Mutating a minibinder against a Geodermatophilaceae anti-sigma factor antagonist

The target was an anti-sigma factor antagonist from Geodermatophilaceae, or possibly one domain of it.

Target sequence: MTASSLDCVQAEPVFTGVVPTPSALVTLAVAGSASHPQLTVTGEVDCSSAPEVRAVLDQLVDAAPTEVVVDLTCVTFLDSAGLSSLAAAHRRALAAGGRLRVLAATRAVIRPLQITGLWDLLDGQQVDTLAC

The site spanned the target's helical stretches around Ser80 and Arg107 to Leu118, plus loops carrying Glu44, Phe77 and Asp79. The 80-residue binder met it with its second and third helices.

Starting binder: SRAERIRRRVNRFIERAFRRTGDRRIYRLFTRNLHIFLFVLELYGDEARAEEAIRELMDDYEDPSERERLESFFREFLAD

All structures and outcomes here came from prediction, and no affinity was measured. Each mutant was compared with the parent, meaning the best design up to then.

Glu62Val changed a binder loop residue that grazed target Arg107. The mutant came out behind in the prediction and was dropped. It could not be placed reliably on the target, perhaps because a negative charge suited the neighbourhood of that arginine.

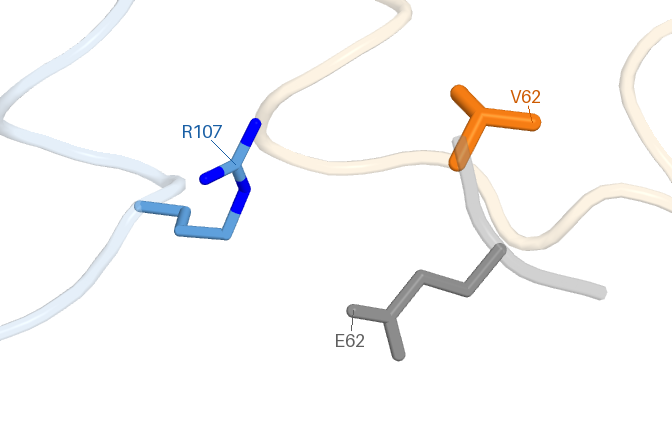
Glu62Val overlaid on the parent's pose near target Arg107, with the old side chain gray, the new one orange and target residues blue. The close-ups each come from a single predicted structure, whose polar contacts are dashed; the description keeps to bonds found in a majority of the models.

Tyr44Ser replaced a helix 2 tyrosine that hydrogen bonded to the backbone of target Thr116. The predicted effect was about neutral, so the parent stayed. Serine made no lasting contact and the binder shifted, suggesting that this hydrogen bond was dispensable here.

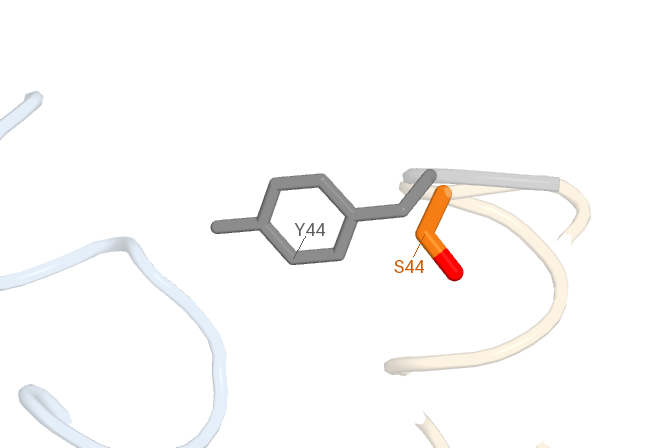
Tyr44Ser, with the old binder overlaid on the new pose and no target residue close enough to draw.

Arg32Leu, also in helix 2, removed a side chain that lay against target Phe77 and Asp79 and hydrogen bonded to the Ala108 backbone. This mutant was expected to be a weaker binder and was discarded. Its placement was uncertain; leucine probably lacked the reach and polar tip for this spot.

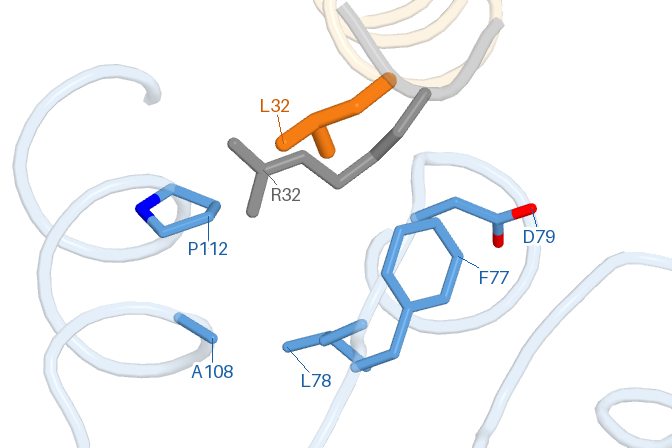
Arg32Leu with target Phe77, Leu78, Asp79, Ala108 and Pro112.

Tyr27Phe took the hydroxyl off a helix 2 residue with no consistent target contact. The predicted effect was positive, and this became the parent. The pose moved, but phenylalanine had no consistent contact either, leaving the gain unexplained.

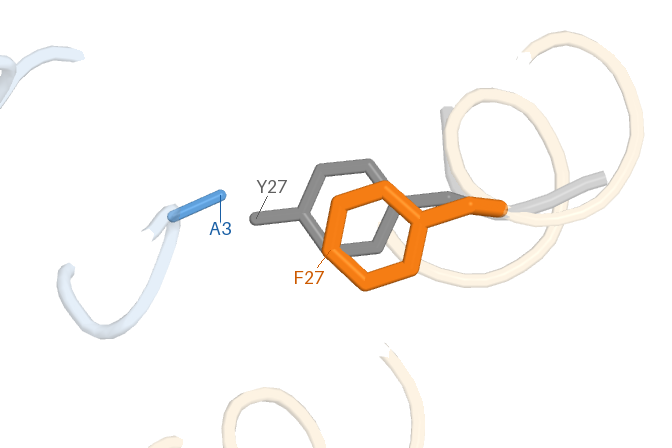
Tyr27Phe near target Ala3, with the old binder overlaid on the new pose.

Asn11Arg altered a helix 1 residue that had no regular partner on the target. It came out behind in the prediction and was set aside. The arginine brushed target Leu6 and the binder repositioned. Binder Arg24 gained a salt bridge to target Glu12, while binder Arg32 lost its hydrogen bond to the target's Ala108 backbone, possibly a poor trade.

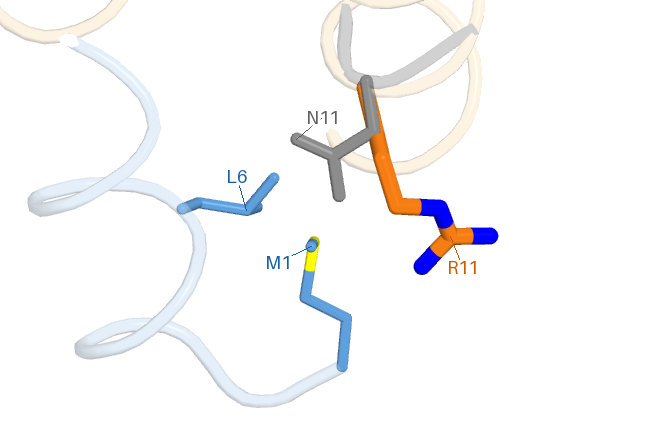
Asn11Arg near target Met1 and Leu6, with the old binder overlaid on the new pose.

Asn11Gln was paired with Asp60Tyr. Binder Asn11 had no stable contact, whereas Asp60, in helix 3, formed salt bridges with target Arg107 and Arg111. The predicted effect was strongly negative, and neither was kept. No dependable pose emerged. Losing the acid beside those arginines was the likelier cause, though the mutations were not separated.

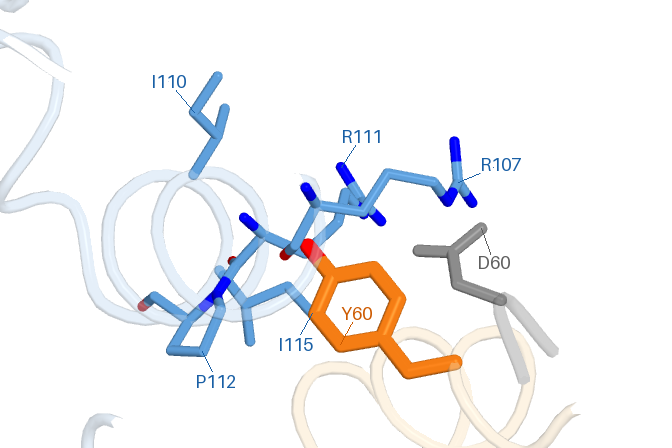
Asp60Tyr overlaid on the parent's pose, with target Arg107, Ile110, Arg111, Pro112 and Ile115.

Leu29Asn and Val40Ile came together in helix 2, where Leu29 skimmed target Phe77 and Val40 rested on target Thr116. The pair came out ahead in the prediction and was carried forward. Asn29 made no lasting contact, and Ile40 stayed on Thr116. The pose shifted, costing binder Arg28 its salt bridge to target Asp46 and binder Glu56 its packing on target Ile115. Isoleucine may have filled the space better, but neither mutation could be credited alone.

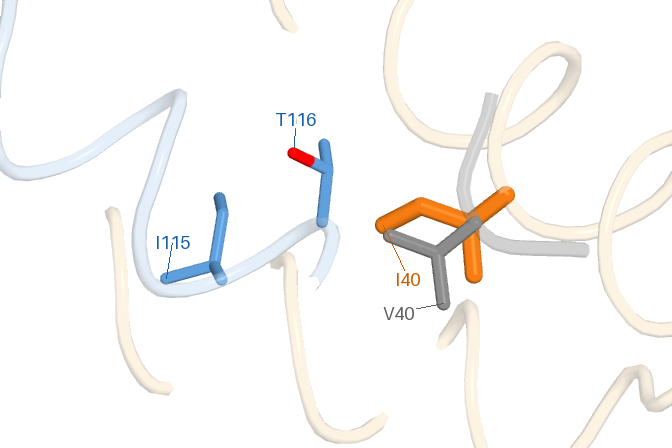
Val40Ile with target Ile115 and Thr116.

Leu43Met changed a helix 2 residue in light contact with target Thr116. The mutant was expected to be a stronger binder and became the parent. Methionine lightly touched both Thr116 and Leu118 on the target, so its longer, flexible chain may have fitted this nonpolar edge better.

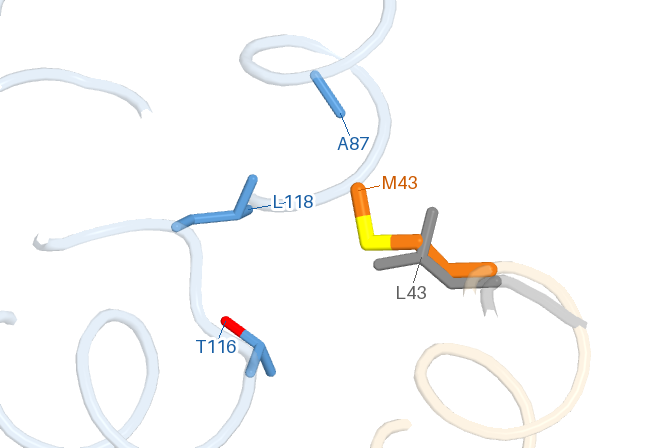
Leu43Met with target Ala87, Thr116 and Leu118.

Arg32Gln was combined with Phe39Tyr. Binder Arg32 lay on target Phe77 and Asp79 and hydrogen bonded to the Leu78 and Ala108 backbones; Phe39, in helix 2, packed against target Leu83, Ser84, Thr116 and Leu118. The mutant fell far behind in the prediction and was dropped. It had no trustworthy pose. Either losing the arginine or pushing a hydroxyl into a largely nonpolar patch could have been responsible.

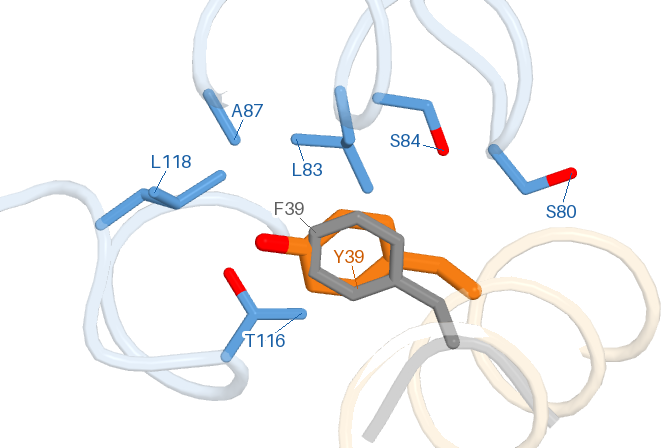
Phe39Tyr with target Ser80, Leu83, Ser84, Ala87, Thr116 and Leu118.

Arg28Leu replaced the helix 2 arginine that paired with target Glu44 and leaned on Phe77. A much weaker binder was expected, and the parent stood. Leucine instead met target Ala11, binder Thr31 picked up target Val9, and binder Arg32 came off target Asp79. The new packing apparently could not make up for the salt bridge and neighbouring contacts.

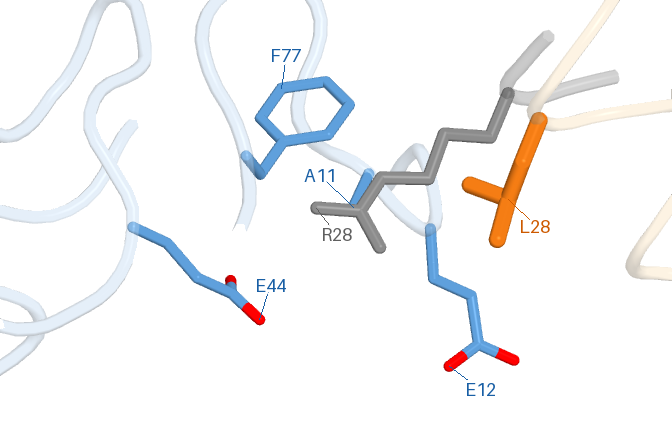
Arg28Leu with target Ala11, Glu12, Glu44 and Phe77.

Phe39Trp enlarged the ring sitting against target Leu83, Ser84, Thr116 and Leu118. The predicted effect was negative, so phenylalanine stayed. Tryptophan hydrogen bonded to Ser84 and kept Thr116 and Leu118 but lost Leu83, and binder Arg32 lost its hydrogen bonds to the target backbone. The extra bulk may have kept helix 2 from seating well.

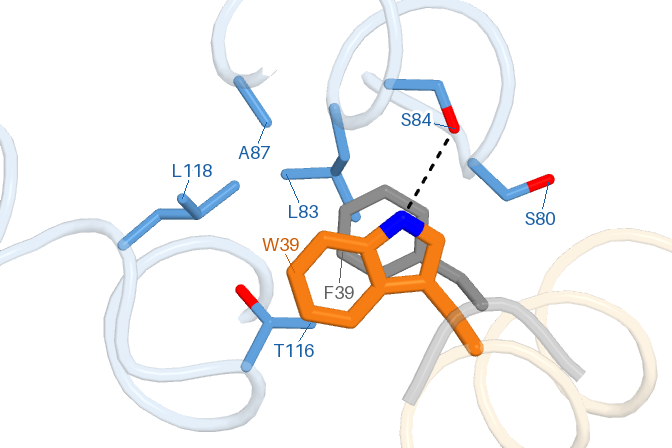
Phe39Trp with target Ser80, Leu83, Ser84, Ala87, Thr116 and Leu118.

Val10Ile and Phe39Glu joined a helix 1 position lacking regular target contact with the one covering the target's Leu83 patch. This mutant came out far behind in the prediction and was discarded. It could not be positioned with confidence. Burying a charge among leucines was the obvious suspect, although Val10Ile was never tested alone.

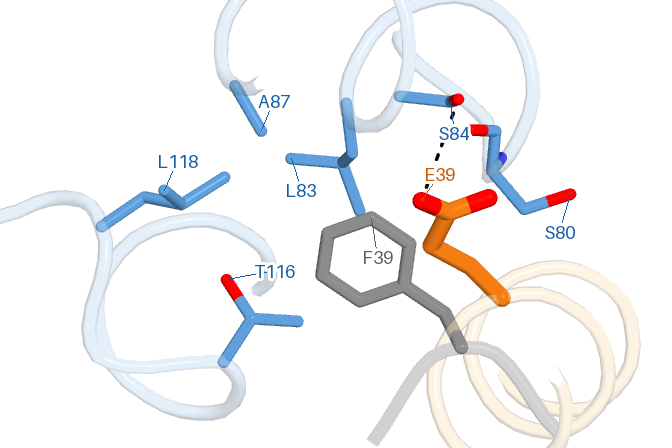
Phe39Glu with target Ser80, Leu83, Ser84, Ala87, Thr116 and Leu118.

Asn11Arg was tried with Ala53Gly. Binder Asn11 now grazed target Leu6, and Ala53, in helix 3, grazed target Ile115. The predicted effect was positive, and both entered the parent. Arg11 had no consistent contact and Gly53 still grazed Ile115, but binder His35, Ile40 and Leu57 gained packing on target Asp7, Ile115 and Pro112, respectively. Removing a methyl may have let the helices settle closer. Still, Ala53Gly was not isolated, and Asn11Arg alone had lost on a different parent.

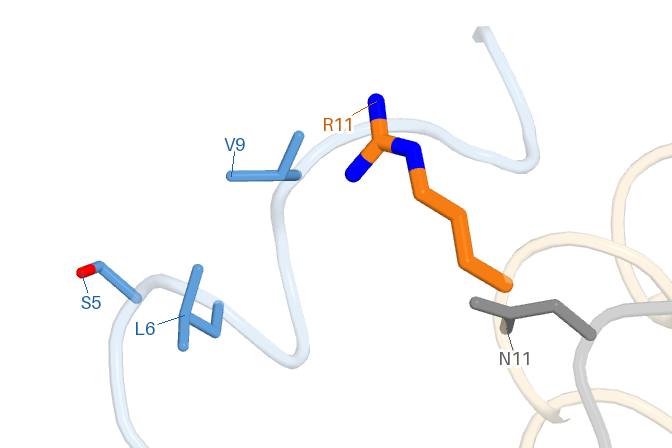
Asn11Arg with target Ser5, Leu6 and Val9.

Glu56Gln neutralized a helix 3 residue that formed a salt bridge with target Arg111. The mutant was expected to bind much more weakly and was not kept. Glutamine lay on target Ile115 instead, while binder His35, Ile36 and Ile40 lost their respective contacts with target Asp7, Leu83 and Ile115. Since the side chains were similar in size, charge was probably what mattered.

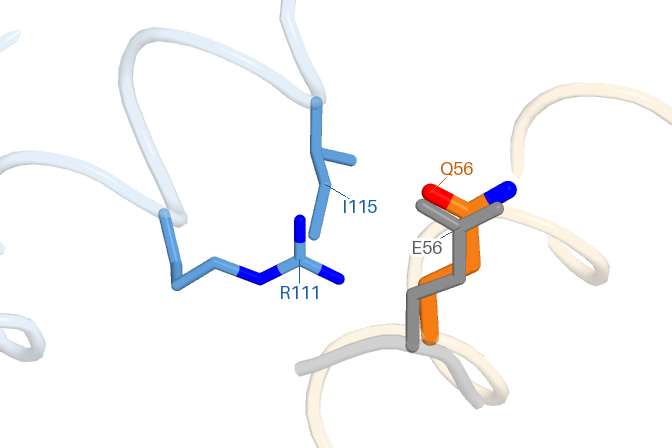
Glu56Gln with target Arg111 and Ile115.

Arg32Asn shortened the residue lying across target Phe77 and Asp79 and hydrogen bonding to the Leu78 backbone. It came out behind in the prediction, and arginine stayed. In a shifted pose, asparagine kept Asp79 and hydrogen bonded to target Ser80 but lost Phe77, while binder Glu56 gained target Ile115. Polarity evidently could not replace arginine's length and charge.

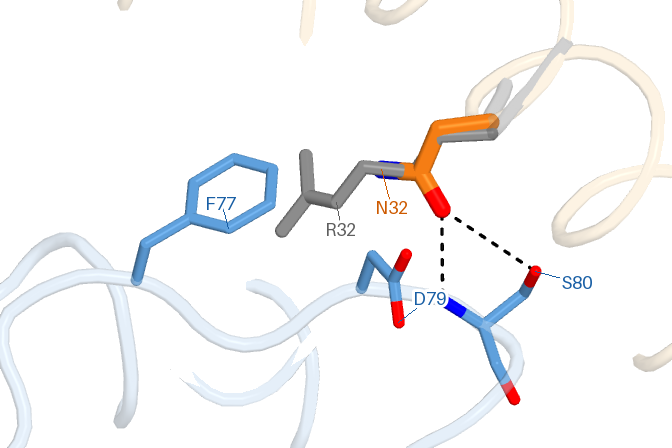
Arg32Asn with target Phe77, Asp79 and Ser80, with the old binder overlaid on the new pose.

Phe39Leu swapped the ring against target Leu83, Ser84, Thr116 and Leu118 for a smaller aliphatic group. A stronger binder was expected, and the mutation was adopted. Leucine packed on target Ser80 and Leu83. Given how tryptophan and the tyrosine and glutamate double mutants had fared, this spot seemed to prefer a compact nonpolar residue.

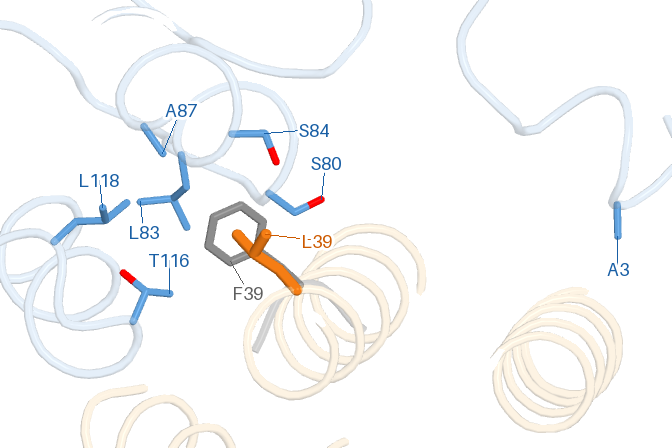
Phe39Leu with target Ala3, Ser80, Leu83, Ser84, Ala87, Thr116 and Leu118.

Arg32Asn was paired with His35Gly in helix 2, where Arg32 rested on target Phe77 and Asp79 and His35 brushed target Ser80. The predicted effect was negative, and the parent stood. Asn32 again kept Asp79 and bonded to the Ser80 backbone, while Gly35 skimmed target Leu6 and Ser80. As the pose moved, binder Phe18 gained target Ala11, binder Leu39 traded Ser80 for Ser84, and binder Leu57 left target Arg111 and Pro112. Arg32Asn had already lost alone, so glycine's share was unclear.

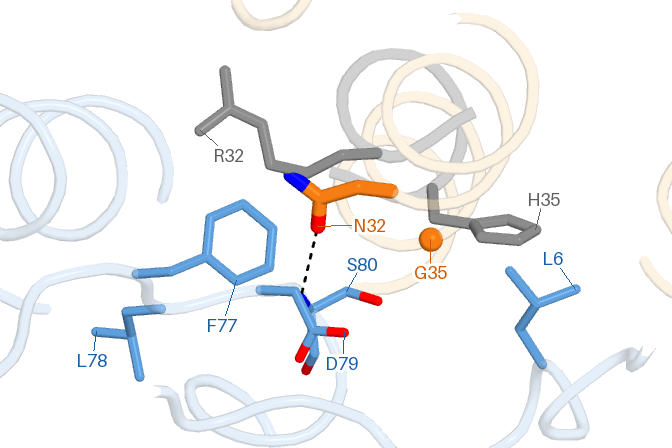
Arg32Asn and His35Gly with target Leu6, Phe77, Leu78, Asp79 and Ser80.

The best design overall was the Phe39Leu mutant, which also carried Asn11Arg, Tyr27Phe, Leu29Asn, Val40Ile, Leu43Met and Ala53Gly. It came out far ahead of the start in the prediction, with a confidently modelled interface.

Final binder: SRAERIRRRVRRFIERAFRRTGDRRIFRNFTRNLHIFLLILEMYGDEARAEEGIRELMDDYEDPSERERLESFFREFLAD

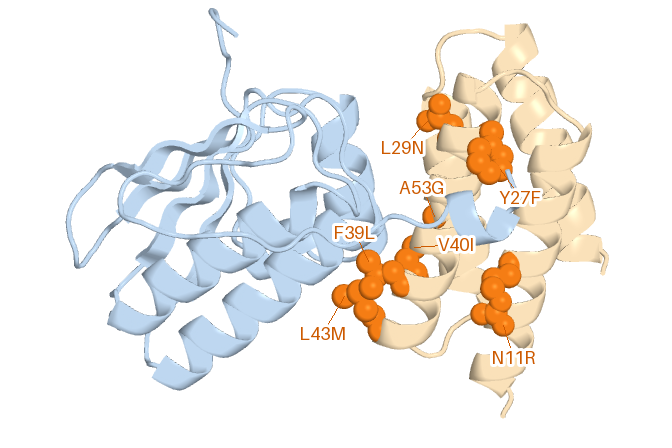
The final complex, with the target pale blue, the binder pale orange and side chains differing from the start as orange spheres.

The predictions favored a nonpolar centre with matched charges on either side. On one side, binder Arg28 paired with target Glu44, and both it and Arg32 lay on target Phe77. On the other, binder Glu56 paired with target Arg111, and Asp60 with Arg107 and Arg111. Between them, binder Ile36 and Leu39 covered target Ser80 and Leu83, while Ile40, Met43 and Leu57 covered the target surface around Pro112, Ile115 and Thr116. Binder Phe18 and Phe27 also met target Leu6.

For this target, the predictions therefore favored arginines at binder positions 28 and 32, acids at 56 and probably 60 and 62, leucine at 39 and methionine at 43. They argued against neutralizing those charges, adding bulk at 39 and, less certainly, putting a polar or charged group there.